Client: The target is an SHSP domain-containing protein from Agaricomycetidae.

Target sequence: MQVVTLPYKHTLDVDLPSEIRPEMVTISAKKGDRLDIVADAWHKENDCHYEWQIRFPPHDIDMSSVHAKVTEGHLTIDVQRRRSTR

Starting nanobody: EVQLVESGGGLVQPGGSLRLSCAASGFTISDYIMSWVRQAPGKGLEWIGRIYSSGSTDYNPSLQSLVTISRDNSKNTLYLQMNSLRAEDTATYYCARNTGDPLVLLYWGQGTTVTVSS

In silico complex, binder last:
Amino acid sequence: MQVVTLPYKHTLDVDLPSEIRPEMVTISAKKGDRLDIVADAWHKENDCHYEWQIRFPPHDIDMSSVHAKVTEGHLTIDVQRRRSTR
Amino acid sequence: EVQLVESGGGLVQPGGSLRLSCAASGFTISDYIMSWVRQAPGKGLEWIGRIYSSGSTDYNPSLQSLVTISRDNSKNTLYLQMNSLRAEDTATYYCARNTGDPLVLLYWGQGTTVTVSS
């Protein structure tokens, strides 16, 4: 998993195993500071599941802004950063 | 404050049925995508299904014949009906409110545990 941090957003890029289809991906946006990404190849032949976790500094991000896109073995997640007034 | 409280879990014999409830507060459930997921002991999250604001539903293909998601908007409550339960259905079941994205779960309940055992 690769993370690109800009002043206004983080972009997360995850390489997915070839057997993972878009519907097998679930992203949990824990209140405040953590994303859990779960990809589970539950359709057959393997019992593997994949998990990625990233924790951000407190109050760094807007969890309601999380957006995900899955294309051909690749998951991209964008999350907007909160502006700190102090 | 957004809260989701699951209930209805417990011990069930194989072949049995169970209906889980998710009482929502702090928001109107019909305005959002709502999801059910489960986690078996020692396993990752498994998506069960979701209900869109329109009332349309999507299900995990491997569970589609065994589960039904519904809601009662007057009670602001989400339901999961499960039939023909087997030992592998033993898990903690969670309801969640999605963001605007069907893959992303923002607010979660604390879960209700279902154990399927003789």
């Amino acid at each position: 998993m690769q993370v690109v941090t800009l002043p206004y957003k983080h972009t997360l890029d995850v390489d997915l195993p070839s057997e993972i289809r878009p519907e097998m991906v679930t992203i949990s946006a824990k209140k405040g500071d953590r994303l859990d990404i779960v990809a589970d190849a539950w359709h057959k032949e393997n019992d593997c599941h994949y998990e990625w976790q990233i924790r951000f500094p407190p109050h760094d991000i807007d969890m309601s802004s999380v957006h995900a896109k899955v294309t051909e073995g690749h998951l991209t997640i964008d999350v907007q950063r909160r502006r700190s007034t102090r | 404050e957004v809260q989701l409280v699951e209930s209805g879990g417990g011990l069930v014999q194989p072949g049995g049925s169970l209906r889980l409830s998710c009482a929502a507060s702090g928001f109107t459930i019909s305005d959002y995508i709502m999801s059910w997921v489960r986690q078996a002991p020692g396993k990752g999250l498994e998506w069960i299904g979701r209900i869109y604001s329109s009332g349309s539903t999507d299900y995990n293909p491997s569970l589609q014949s065994l589960v039904t998601i519904s809601r009662d908007n007057s009670k602001n409550t989400l339901y999961l009906q499960m039939n023909s339960l087997r030992a592998e259905d033993t898990a903690t079941y969670y309801c969640a409110r999605n963001t605007g994205d069907p893959l992303v779960l923002l607010y979660w309940g604390q879960g209700t545990t279902v154990t399927v055992s003789s």

Consultant: All structures and binding effects here are computed, not measured.

Client: Numbering each chain sequentially, the first trial is L106D, in the binder's CDR3 loop. What happens?

Consultant: The modelled interface improves, making this variant the incumbent, the best design so far. L106 rests against the target's M63 and S64, whereas D106 only grazes target A29. Losing that packing does not explain the gain, though a partly exposed position may suit a charged side chain better than a hydrophobic one.

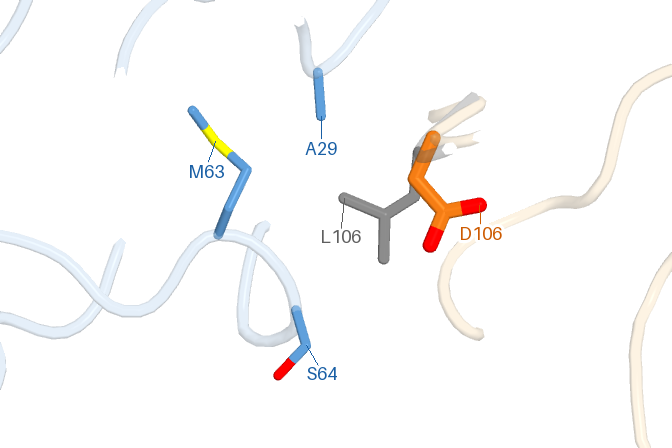
L106D is shown with the old side chain gray, the new one orange, and target residues A29, M63 and S64 blue. Here and below, any dashes link polar atoms that lie close in one sampled model; some don't hold up in repeat predictions, and the text doesn't count them.

Client: What does V104Y do, in the same loop?

Consultant: The modelled interface deteriorates sharply, so V104 stays. Valine makes hydrophobic contact with the target's I27 and V66, while the tyrosine variant cannot be placed reliably. The larger ring may be hard to accommodate in this version of the loop.

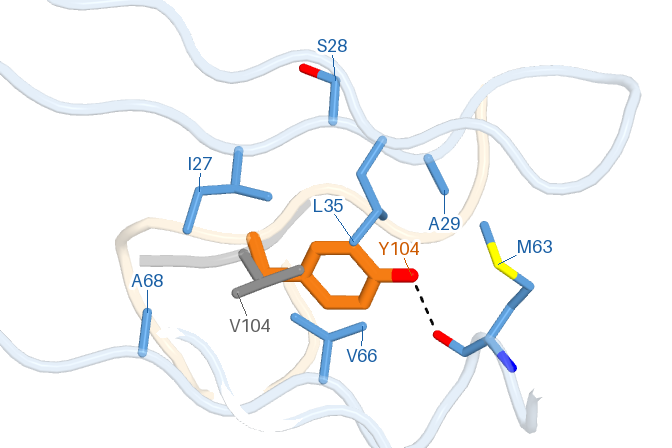
V104Y appears among target residues I27, A29, L35, M63 and V66.

Client: And D101L, also in CDR3?

Consultant: It causes a large deterioration in the modelled interface and is dropped. D101 lies against target H67 and hydrogen bonds both to it and to the backbone of target A68. Leucine's side chain can form neither bond, which may be why no dependable pose emerges.

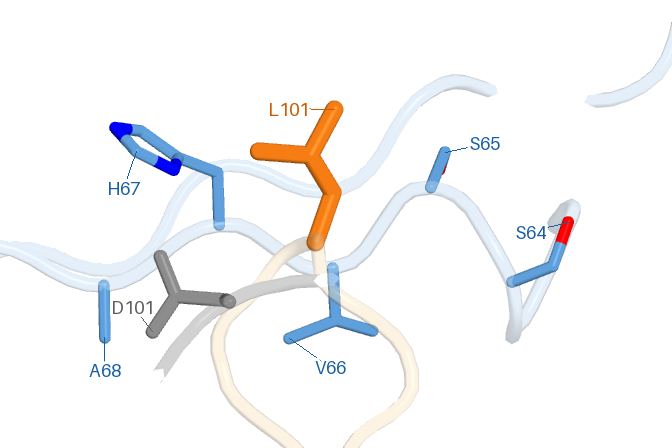
D101L is laid onto the incumbent's pose near target V66, H67 and A68.

Client: How does the CDR3 mutation L105W fare?

Consultant: The modelled interface deteriorates badly, and L105 is retained. Its backbone hydrogen bonds to the backbones of target I27 and A29, as neighbouring strands do in a sheet. With tryptophan the binding arrangement is uncertain; perhaps the bulky double ring disturbs that pairing.

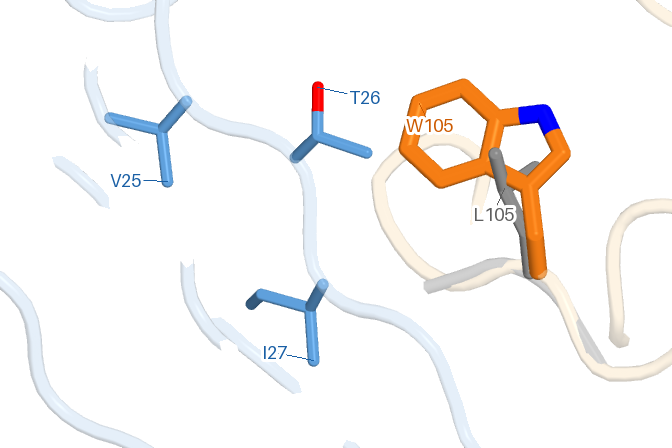
L105W is drawn beside target V25, T26 and I27.

Client: What about D101N?

Consultant: Here too the modelled interface deteriorates greatly, leaving the incumbent in place. Asparagine keeps the hydrogen bond to the target's A68 backbone but loses both the bond and the packing with H67. Since it is nearly aspartate's shape, the negative charge or the second acceptor oxygen probably matters.

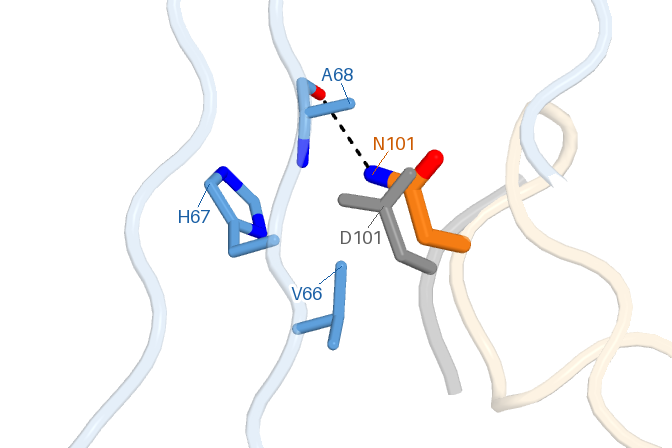
D101N is shown with target V66, H67 and A68.

Client: What comes of L103V, in CDR3?

Consultant: A steep deterioration of the modelled interface, so leucine stays. Both residues form a backbone hydrogen bond with target I27, but only leucine touches target A68 and V70. Valine is also hydrophobic, yet seems too short to reach this patch.

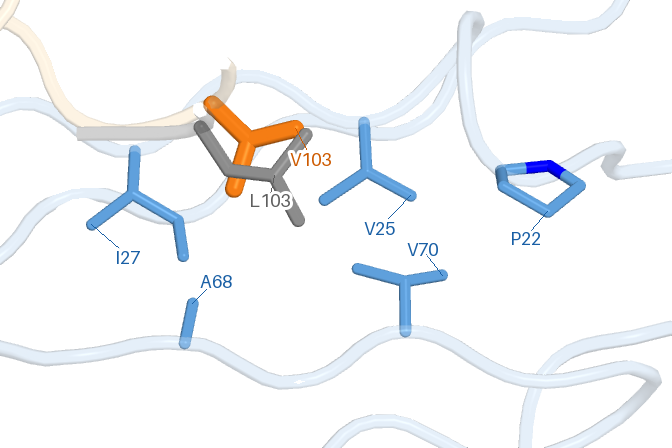
L103V appears with target I27, A68 and V70.

Client: How does D101Q compare with the incumbent?

Consultant: The modelled interface deteriorates severely, and the mutation is discarded. Where aspartate bonds to target H67 and A68, glutamine gives no trustworthy pose to inspect. Being neutral and one carbon longer, it plausibly mismatches the site in both charge and reach.

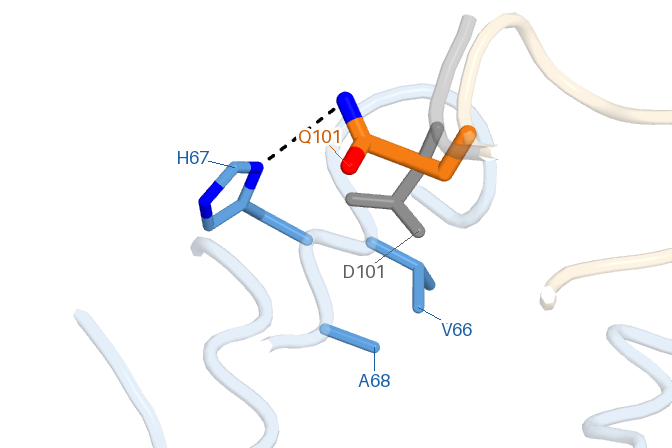
D101Q is drawn near target V66, H67 and A68.

Client: And D101S?

Consultant: The modelled interface again deteriorates markedly, so D101 remains. Serine still touches target H67 and bonds to the A68 backbone, but the hydrogen bond to H67 is gone. Together with asparagine, this suggests that the A68 bond is not enough and that the carboxylate beside the histidine contributes.

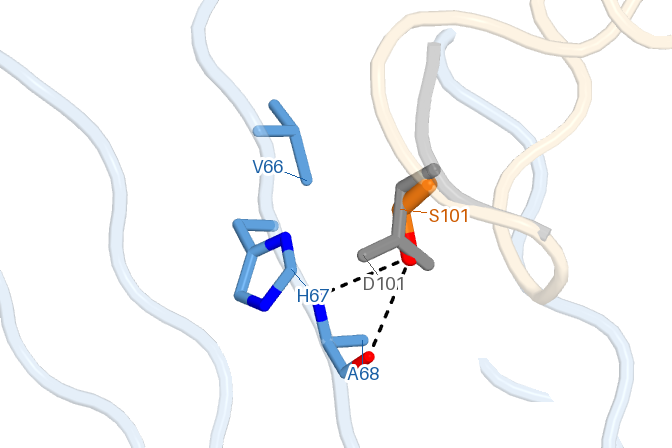
D101S is seen alongside target V66, H67 and A68.

Client: What happens with L105Y?

Consultant: The modelled interface improves, and the incumbent becomes L106D+L105Y. Tyrosine preserves the backbone bonds to target I27 and A29 and lies against target T26, a contact leucine lacks in the previous incumbent. Its single flat ring may cover that strand surface without tryptophan's bulk.

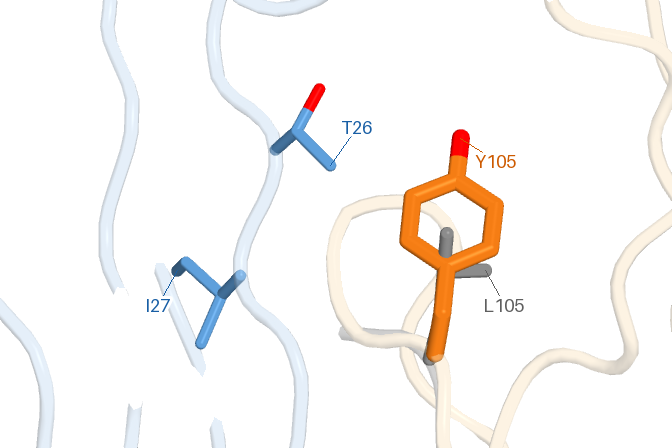
L105Y is shown next to target T26 and I27.

Client: What does V104Y do on this incumbent?

Consultant: This time the modelled interface improves, and the mutation is carried forward. Tyrosine keeps valine's contacts with target I27 and V66, reaches A29, L35 and M63, and hydrogen bonds to the M63 backbone. It appears to fill a hydrophobic groove more completely. Elsewhere, the binder's framework residue K43 gains a salt bridge to target D47.

The only sequence difference from the earlier V104Y trial is L105Y, so the effect depends on that neighbour. Y105 may steady the loop so that the ring at 104 can fit, although the contacts do not establish this.

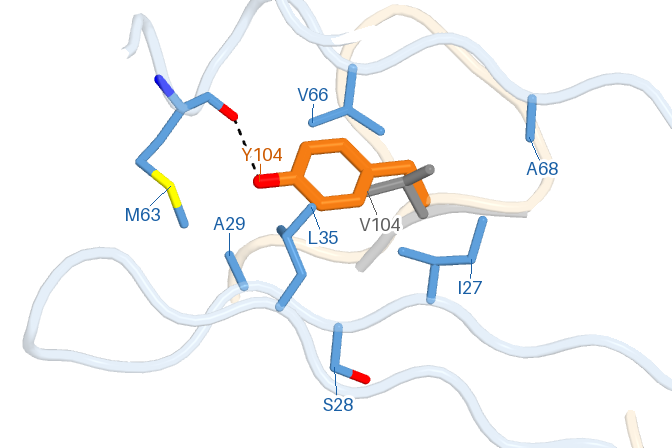
V104Y is drawn with target I27, A29, L35, M63 and V66.

Client: How about L103S?

Consultant: The modelled interface deteriorates heavily, and L103 is kept. The backbone bond to target I27 survives, but the contact with target A68 disappears. As with valine, the shorter side chain probably leaves a nonpolar surface uncovered.

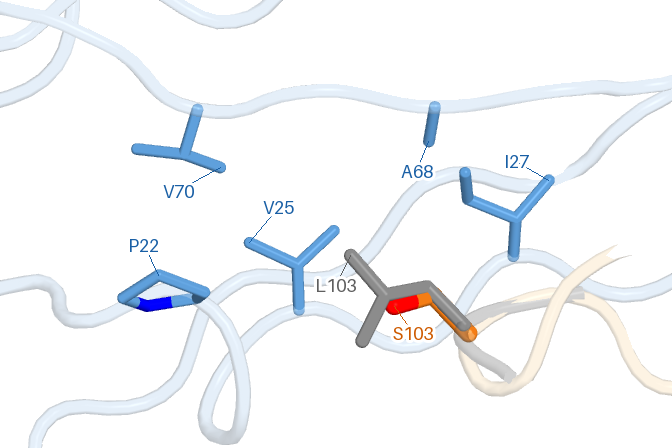
L103S appears near target I27, A68 and V70.

Client: What is the result of Y105T?

Consultant: Tyrosine stays, because the modelled interface deteriorates sharply. Y105 covers target T26 and pairs with I27 and A29, whereas the threonine variant has no reliable placement. Threonine generally suits strands, so strand preference alone seems insufficient without the ring's broad surface.

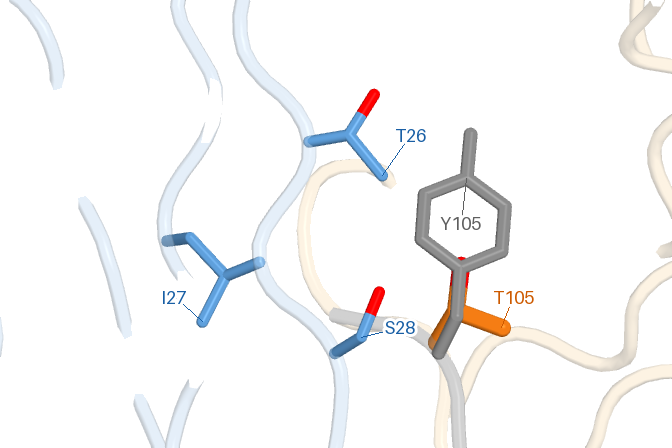
Y105T is shown beside target T26, I27 and S28.

Client: And Y104R?

Consultant: The modelled interface deteriorates greatly, and the incumbent stands. Y104 sits among the target's nonpolar I27, A29, L35, M63 and V66. Arginine yields no credible pose, plausibly because burying a positive charge among those residues is costly.

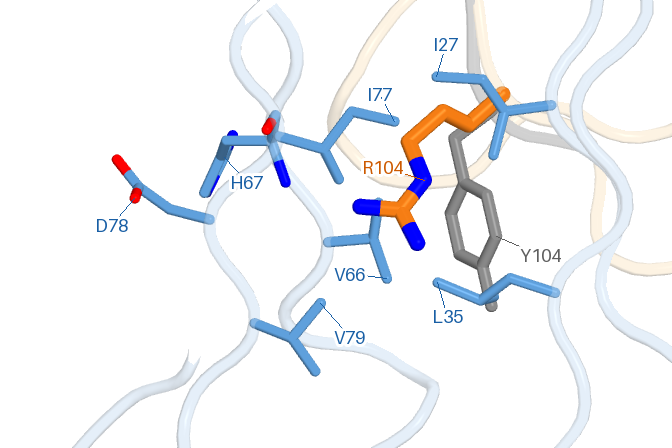
Y104R is laid onto the incumbent's pose with target I27, L35, V66 and H67.

Client: How does L103D turn out?

Consultant: It brings a severe deterioration of the modelled interface and is set aside. Leucine contacts target A68 and pairs with the I27 backbone; with aspartate, the prediction settles on no clear arrangement. A short, charged side chain is presumably a poor partner for this hydrophobic patch.

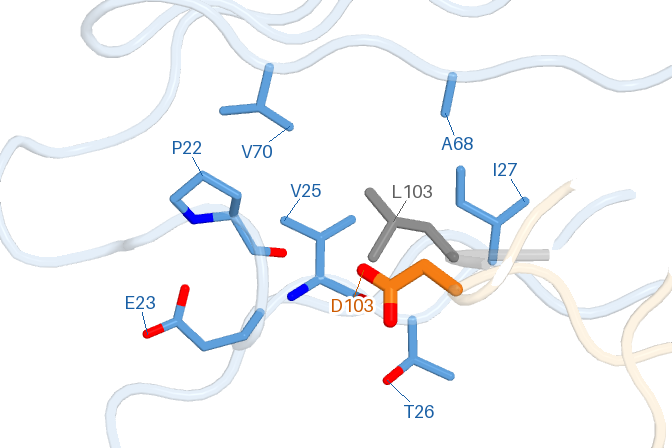
L103D is overlaid on the incumbent's pose near target V25, I27, A68 and V70.

Client: What does Y105M do?

Consultant: The modelled interface deteriorates by a wide margin, so Y105 remains. Methionine keeps the contact with target T26 and both backbone bonds to I27 and A29, so the local contacts do not explain the result. However, the binder shifts, and its K43 loses the salt bridge to target D47. A rigid ring may hold the overall orientation better than a flexible chain.

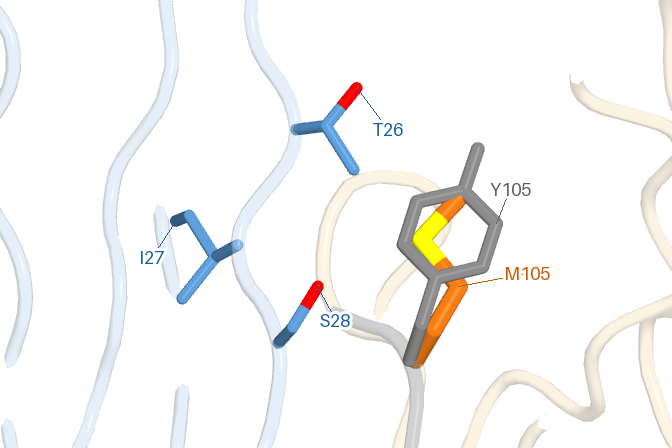
Y105M is drawn with target T26, I27 and S28.

Client: And Y104F?

Consultant: The modelled interface is essentially unchanged, and the incumbent keeps tyrosine. Phenylalanine touches the same target residues, I27, A29, L35, M63 and V66, but lacks the hydrogen bond to the M63 backbone. This suggests that the ring supplies most of the benefit and the hydroxyl little.

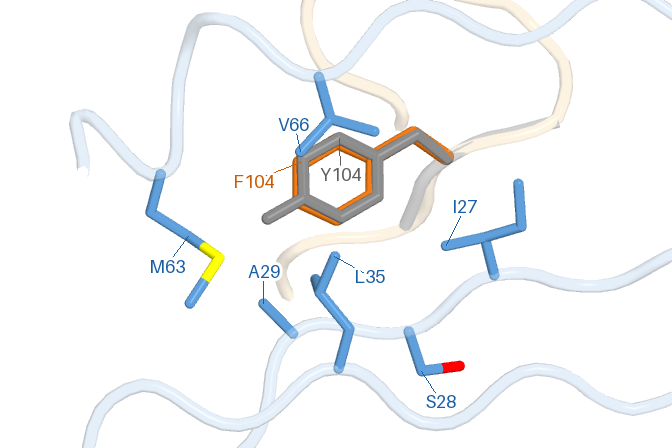
Y104F appears among target I27, A29, L35, M63 and V66.

Client: Which design is best overall?

Consultant: The one carrying V104Y+L105Y+L106D. Its modelled interface improves greatly on the starting design's and is predicted with confidence.

Final sequence: EVQLVESGGGLVQPGGSLRLSCAASGFTISDYIMSWVRQAPGKGLEWIGRIYSSGSTDYNPSLQSLVTISRDNSKNTLYLQMNSLRAEDTATYYCARNTGDPLYYDYWGQGTTVTVSS

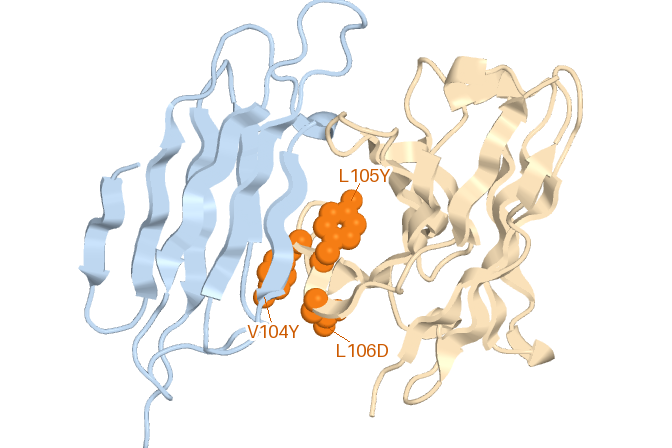
The whole final complex shows the target in pale blue and the binder in pale orange, with the side chains of V104Y+L105Y+L106D as orange spheres.

Client: So what does this target want from a binder?

Consultant: The predictions favor a CDR3 that pairs with the target strand containing I27 and A29, through the backbones of binder positions 103 and 105. Those bonds persist in several much poorer variants, so the side chains matter too.

At binder position 101 they favor aspartate, beside target H67 and bonded to the A68 backbone, although the final model shows only packing with H67. At 103 they favor leucine, long enough to reach target A68. Position 104 does best with tyrosine or phenylalanine in the hydrophobic groove, an advantage seen only with tyrosine at 105, against target T26. At 106, aspartate is preferred to leucine despite making little contact.

The binder's framework also contributes, though no trial tests it. K43 pairs with target D47; L45, E46, W47 and N60 gather around target W42; and W108 contacts target T26 and S28.

The predictions disfavor neutral replacements at 101, shorter side chains at 103, arginine at 104, and tryptophan, threonine or methionine at 105. They also caution against judging 104 apart from 105, since the same mutation can hurt or help depending on its neighbour.